Mutants of a minibinder against the YolD-like protein from Paenibacillus

Target, the YolD-like protein: MKKLEGGLWESKFILPEHRARMERDLRESQCREKPILDEQQLEEIDKALYYSKRDGAPVTLKLWDPFLDREAKGIVLAVDPQLKRIKLRWSDDDWDWIEMDEILLATT

Starting binder: SREAREREAELRRRYREAAKEALEAVKRFRKEGDNNIAFLRSFFESERARRILGALREAKRRGLASNRVLEALKQLLFLKRLYEKYFQ

This is the structural model for those sequences.
């Protein structure tokens, strides 16, 4: 026999122990660690950003995220060494600030 | 036609704004810490999330999605899968 009415009622409540399990599961899935880049990797990133800004050339950035693979593709408009971030223009003429320390790789 | 071009430009503007909202939502999820699960629920059960997802999917379907729109859709769908894992 279908439990449509009872099942619908119960599915609208989150029991405390179910919530605790869900929170643990999410925390455990957040186990992606930030890679440590060596000086050569950082220098290669700096070079790619510099040439993108100088030449108006597209660059593809892999960005660190604890949950998912992030990517940004565009042209570097500015580098802010004080705030350690870059300004990237997307193909739709909009732009975002990207933190330098979240850039894992820059390719052309 | 002129009217068709103007409508396409308005659609592209809408898609661009939806992508900004989506990326902001993902950024907020990253910053919620222990409140990540509560954020998933509050966001994905809202009319705002439905509108944003609808716009991004429409942009892809119509071939009007920029690389930012496609990236925003990818990230938001990842969060939607997490929401579904915990609340569906």

All structures and effects here are computed, not measured, and come from comparing predicted interfaces.

1. Does binding survive the binder mutation Q75->R intact? Prediction: No, it weakens. Q75, in the binder's helix 4, rests against target L68. With arginine there, the binder has no reliably predicted position on the target. A longer, charged side chain may be a poor neighbor for that leucine. The starting design remains the incumbent, the best so far and the basis of the next mutant.

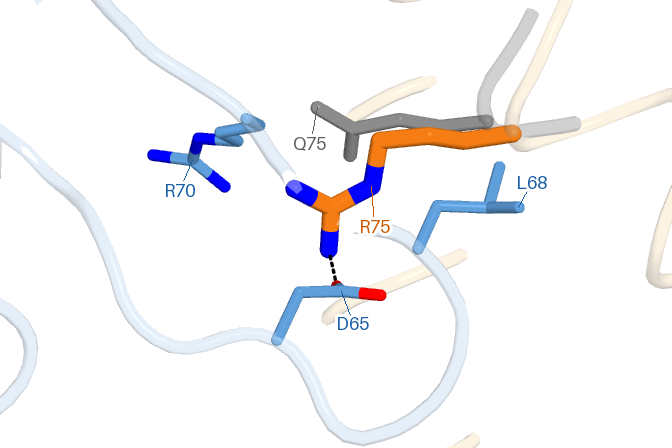
Q75->R near target D65, L68 and R70, with the old side chain gray, the new one orange and target residues blue. Here and below, any dashes link polar atoms that lie close in one sampled model; a bond that most other predictions lack is treated as absent in the text.

2. What would you expect if R30->Y were applied to the binder? Prediction: Expect much weaker binding. R30, in helix 1, forms a salt bridge with target D65 and touches target R70 despite their like charges. The mutant cannot be placed with confidence. Tyrosine has no positive charge to offer D65, and that loss probably outweighs any relief from repulsion.

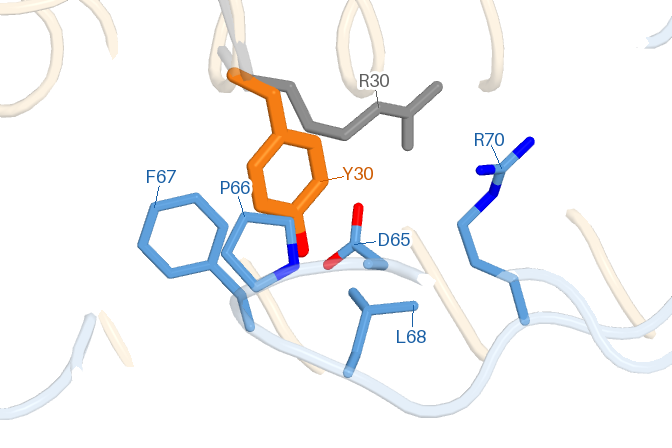
R30->Y laid onto the incumbent's pose, near target D65, P66 and R70.

3. Predict the direction in which R68->I shifts affinity for the target. Prediction: Downward; affinity likely drops sharply. From helix 4, R68 lies against target W90 and forms salt bridges with target D94 and D96. Arginine suits this mix of aromatic ring and acids, whereas isoleucine lacks both its reach and its charge. That may be why no clear binding mode emerges.

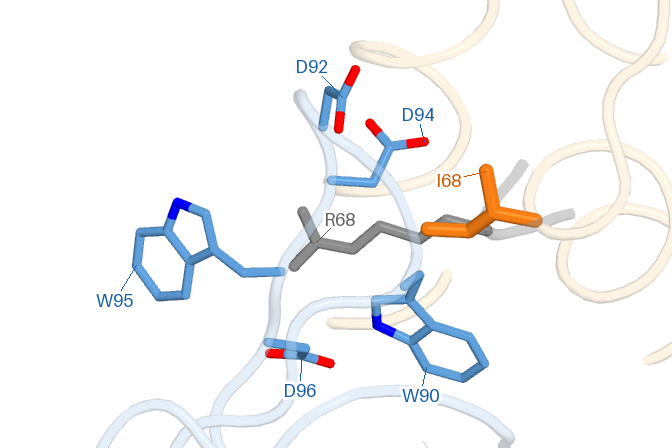
R68->I beside target W90, D94 and D96.

4. Does binding survive R68->T together with E71->R intact? Prediction: No, it weakens. Threonine cannot make the salt bridges of R68. Binder E71, also in helix 4, touches target W90 and hydrogen-bonds to the backbone of target E71, bringing two acids close together. Arginine could ease that repulsion, but the mutant's placement is uncertain and the two effects cannot be separated.

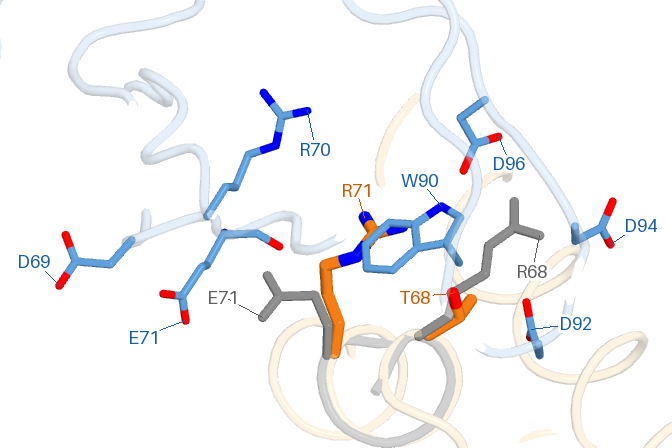
R68->T and E71->R laid onto the incumbent's pose, near target E71, W90, D94 and D96.

5. What would you expect from R16->K combined with G33->R? Prediction: Expect much stronger binding. In helix 1, R16 rests against target D94, and K16 makes a salt bridge with it. Loop residue G33 has no steady contact, while R33 just grazes target E23. Elsewhere, binder R30 and L82 gain contacts with target P66 and Q30 respectively, and binder Y86 gains a hydrogen bond to target D25. This mutant alone cannot show which mutation helps. Both pass into the new incumbent.

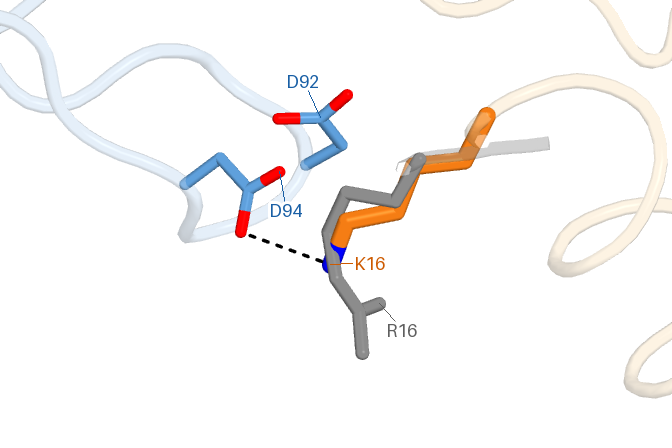
R16->K beside target D92 and D94.

6. Predict the direction in which R30->Y shifts the affinity of this new incumbent. Prediction: Downward; affinity likely drops steeply. R30 now touches target P66 as well as pairing with target D65, and tyrosine again leaves the complex poorly defined. The same result in two backgrounds suggests that the salt bridge matters.

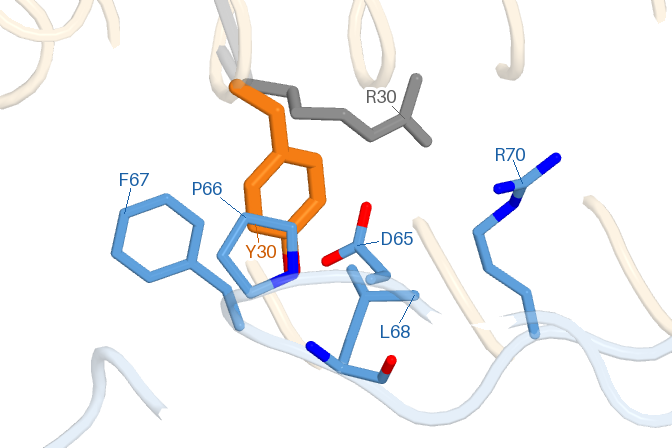
R30->Y laid onto the incumbent's pose, among target D65, P66, F67 and R70.

7. Does binding survive K16->R intact? Prediction: Yes, and it improves. Arginine keeps the salt bridge to target D94 and adds packing against that residue, as does binder R68. This mutant becomes the incumbent. It differs from the start only by G33->R, which isolates that mutation as a large predicted benefit. The glancing contact of R33 hardly explains so much, so the effect may be indirect, perhaps through the shape of the loop.

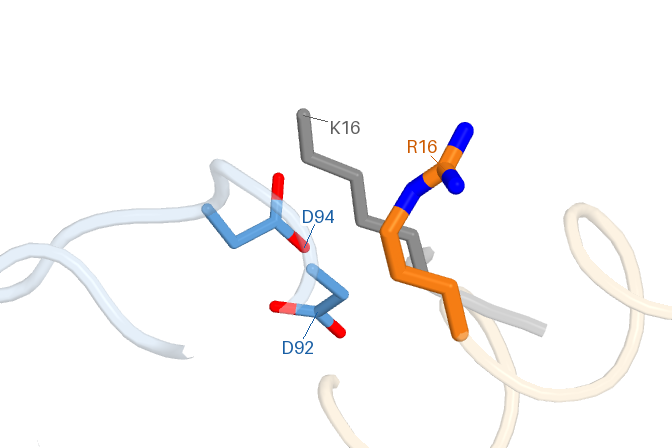
K16->R beside target D92 and D94.

8. What would you expect if I37->L were applied to the binder? Prediction: Expect stronger binding, probably. Both versions of this helix 2 residue nestle against target M22, E23 and L26, with a backbone hydrogen bond to E23. Elsewhere, the backbone of binder A38 gains a hydrogen bond to target E23, and binder L79 meets target L68. Binder S66 loses touch with target D92, and binder K85 loses its salt bridge to target D25. Leucine's different branching may seat the helix better. L37 is carried forward.

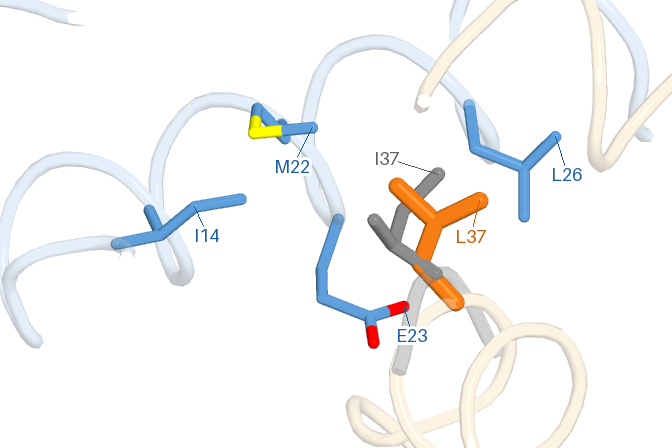
I37->L among target I14, M22, E23 and L26.

9. Predict the direction in which R16->I shifts affinity. Prediction: Upward; affinity likely rises. In the incumbent, R16 lies against target D93 and D94, its salt bridge now going to D93. Isoleucine keeps only the D94 contact, but binder N67 gains packing with target K73, and binder R68 adds a hydrogen bond to the backbone of target W95. A compact side chain may let these residues settle, making a salt bridge here dispensable. I16 joins the incumbent.

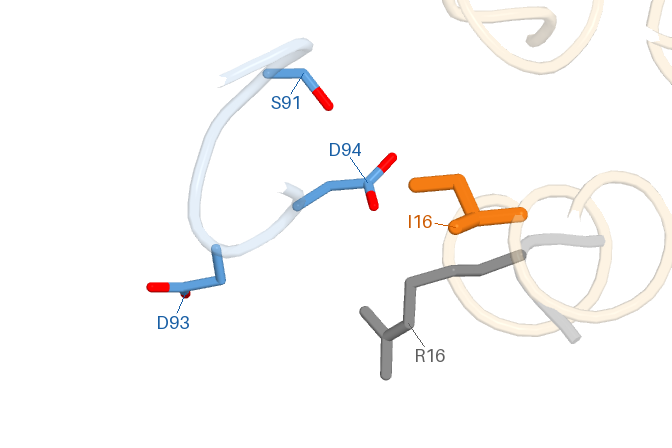
R16->I near target S91, D93 and D94.

10. Does binding survive N35->K intact? Prediction: No, it weakens greatly. Loop residue N35 only brushes target E23, and lysine finds no steady partner. The neighbors suffer more: binder D34 loses its salt bridge to target R27, and binder N36 and L37 lose their backbone hydrogen bonds to target E23. Asparagine may shape the turn into helix 2 that lines these groups up.

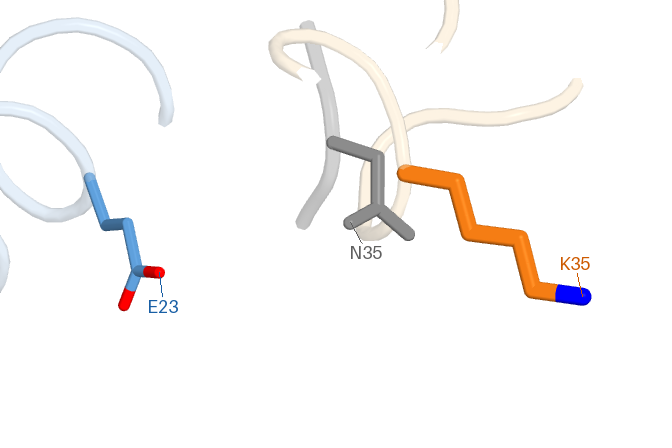
N35->K beside target E23.

11. What would you expect from R41->M? Prediction: Expect much weaker binding. R41, in helix 2, lies along target K12 and hydrogen-bonds to its backbone. Methionine touches target I14 instead, and the binder shifts. New contacts form, including a salt bridge from binder K27 to target D96, but binder I16 and K20 let go of target D94, and binder R30 leaves target P66. The hydrogen bond from R41 plausibly helps fix the binder's orientation.

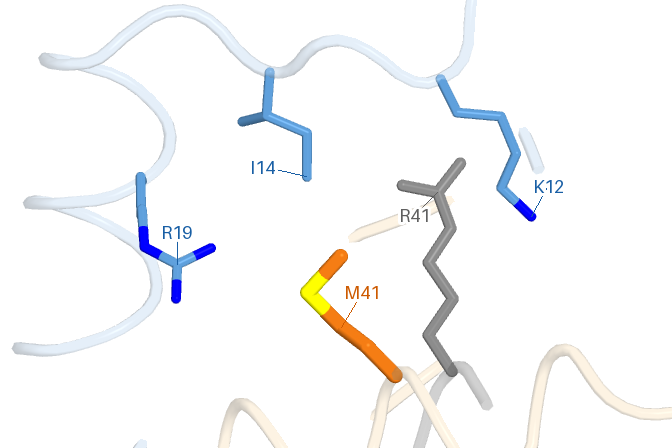
R41->M near target K12, I14 and R19.

12. Predict the direction in which R68->E shifts affinity. Prediction: Downward; affinity likely falls a long way. R68 engages target W90, D94, D96 and the backbone of W95. Glutamate would put a negative charge beside the two aspartates, probably turning attraction into repulsion, and the mutant yields no dependable model of the complex.

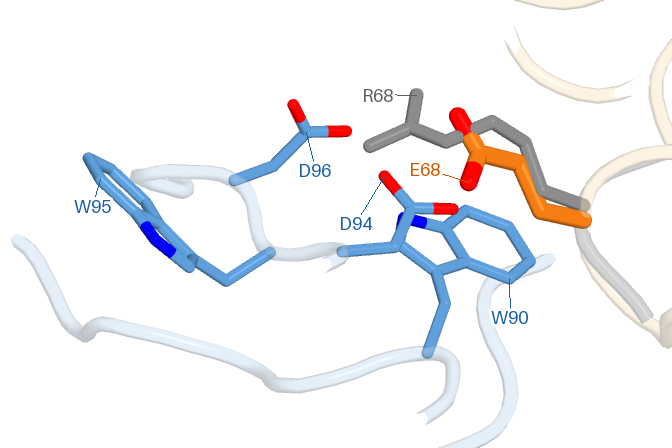
R68->E laid onto the incumbent's pose, near target W90, D94, W95 and D96.

13. Does binding survive R68->S intact? Prediction: No, it weakens severely. Serine is small and neutral, so it should neither crowd nor repel the target, yet the binder's position is again unresolved. This suggests that simply losing arginine's salt bridges, hydrogen bond and contact with target W90 is costly.

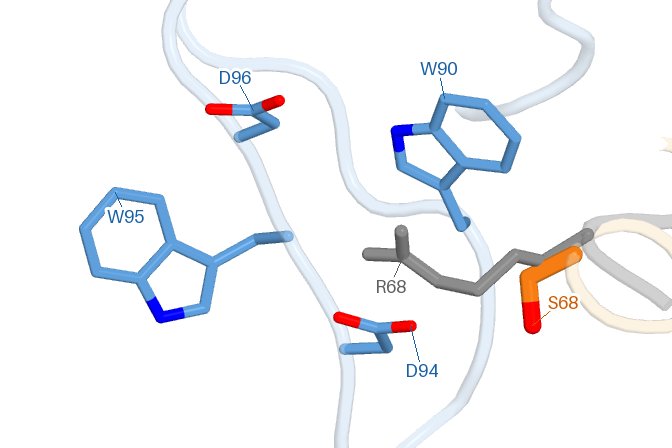
R68->S beside target W90, D94, W95 and D96.

14. What would you expect if N67->S were applied to the binder? Prediction: Expect roughly unchanged binding. N67, in helix 4, sits against target K73 and W90, which the shorter serine scarcely reaches. Binder R68 loses its hydrogen bond to the backbone of target W95, while binder R41 gains one to the backbone of target S11. These changes may offset each other. The incumbent keeps N67.

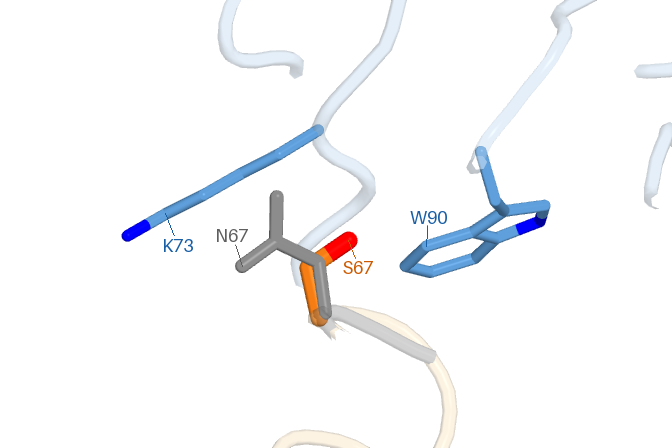
N67->S beside target K73 and W90.

15. Predict the direction in which F78->T shifts affinity. Prediction: Neither direction; affinity likely stays about the same. F78, in helix 4, covers target F67 and L68, while threonine reaches only L68. The ring's contact with F67 apparently adds little, perhaps because binder F29 also touches that residue. The incumbent is unchanged.

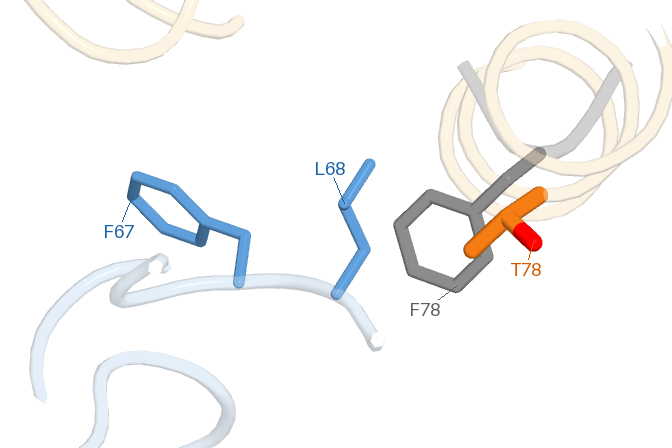
F78->T beside target F67 and L68.

16. Does binding survive R33->H together with L79->P intact? Prediction: No, it weakens sharply. R33 has no steady target contact in the incumbent, whereas L79 leans on target L68. No trustworthy arrangement is found for the mutant. Proline probably disrupts helix 4, but arginine at 33 has already proved useful despite little contact, so either mutation could contribute.

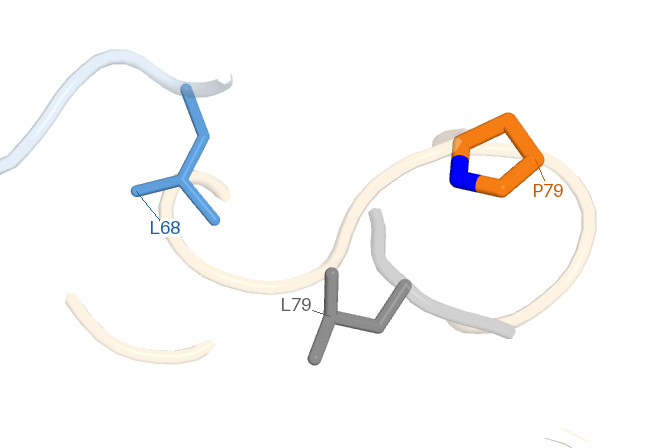
L79->P laid onto the incumbent's pose, beside target L68.

17. What would you expect from I16->E? Prediction: Expect far weaker binding. I16 rests against target D94, while glutamate makes no lasting contact, probably because the two acids repel. The gains that came with isoleucine also vanish: binder N67 leaves target K73, and binder R68 loses its bond to the backbone of target W95.

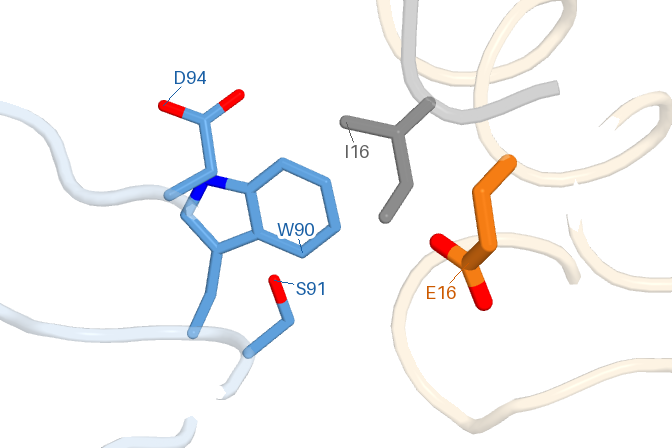
I16->E near target W90, S91 and D94.

18. Predict the direction in which F87->S shifts affinity. Prediction: Downward; affinity likely drops a great deal. F87, at the end of helix 4, presses against target M22. With serine, it becomes unclear where the binder sits. A small polar side chain presumably cannot replace the ring's hydrophobic contact with methionine.

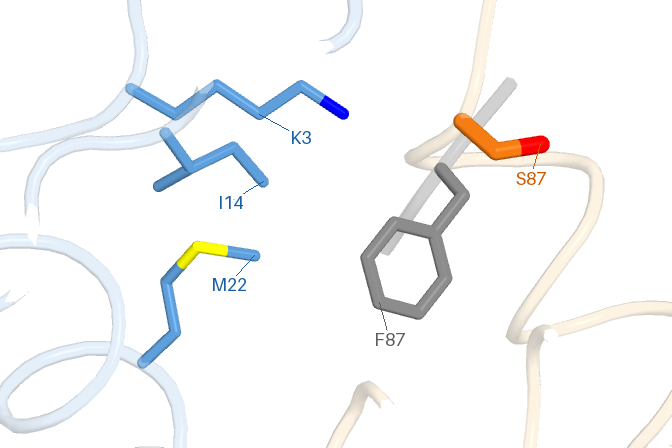
F87->S laid onto the incumbent's pose, near target K3, I14 and M22.

19. Does binding survive R41->S together with Q75->L intact? Prediction: No, it weakens greatly. Serine is probably too short to keep the hydrogen bond from R41 to the backbone of target K12. Leucine might suit target L68, the partner of Q75, but the modelled complex is too uncertain to tell. The result for R41->M points toward position 41 without clearing Q75->L.

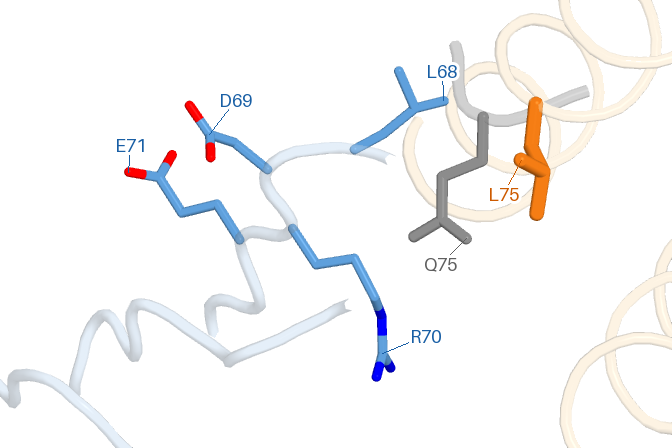
Q75->L near target L68, D69, R70 and E71.

The best design overall is mutant 9, which carries R16->I, G33->R and I37->L and is predicted to bind far better than the start.

Its sequence: SREAREREAELRRRYIEAAKEALEAVKRFRKERDNNLAFLRSFFESERARRILGALREAKRRGLASNRVLEALKQLLFLKRLYEKYFQ

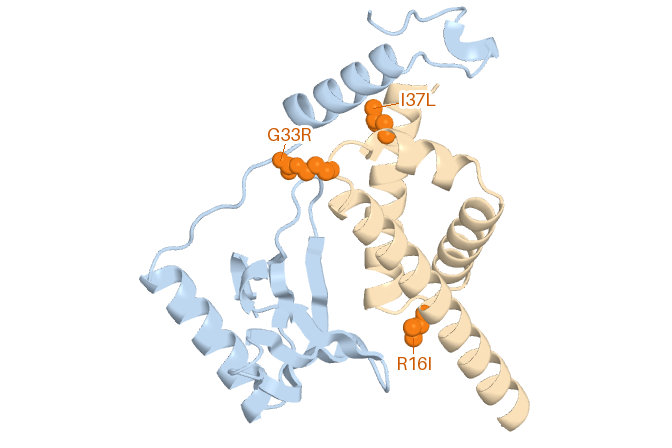
The whole final complex, with the target pale blue, the binder pale orange and the side chains that differ from the start as orange spheres.

The predictions favor a binder anchored by three arginines: R68 against target W90, D94 and D96, R30 paired with target D65, and R41 reaching the backbone of target K12. They also favor hydrophobic cover for the target's helix, with leucine at 37 against target M22 and L26 and a large nonpolar side chain such as phenylalanine at 87 against target M22. At binder position 16, beside target D94, isoleucine is preferred to arginine, and arginine to lysine. In the loop before helix 2, R33 and N35 are favored despite little direct contact, N35 apparently supporting its neighbors' bonds to target E23 and R27.

Binder positions 67 and 78 tolerate the smaller serine and threonine respectively, with no predicted gain. The predictions argue against replacing any of the three anchoring arginines, placing an acid at 16 or 68 near the target's aspartates, or using lysine at 35, arginine at 75 or serine at 87. Proline within helix 4 is probably also best avoided, though it appears only alongside another mutation.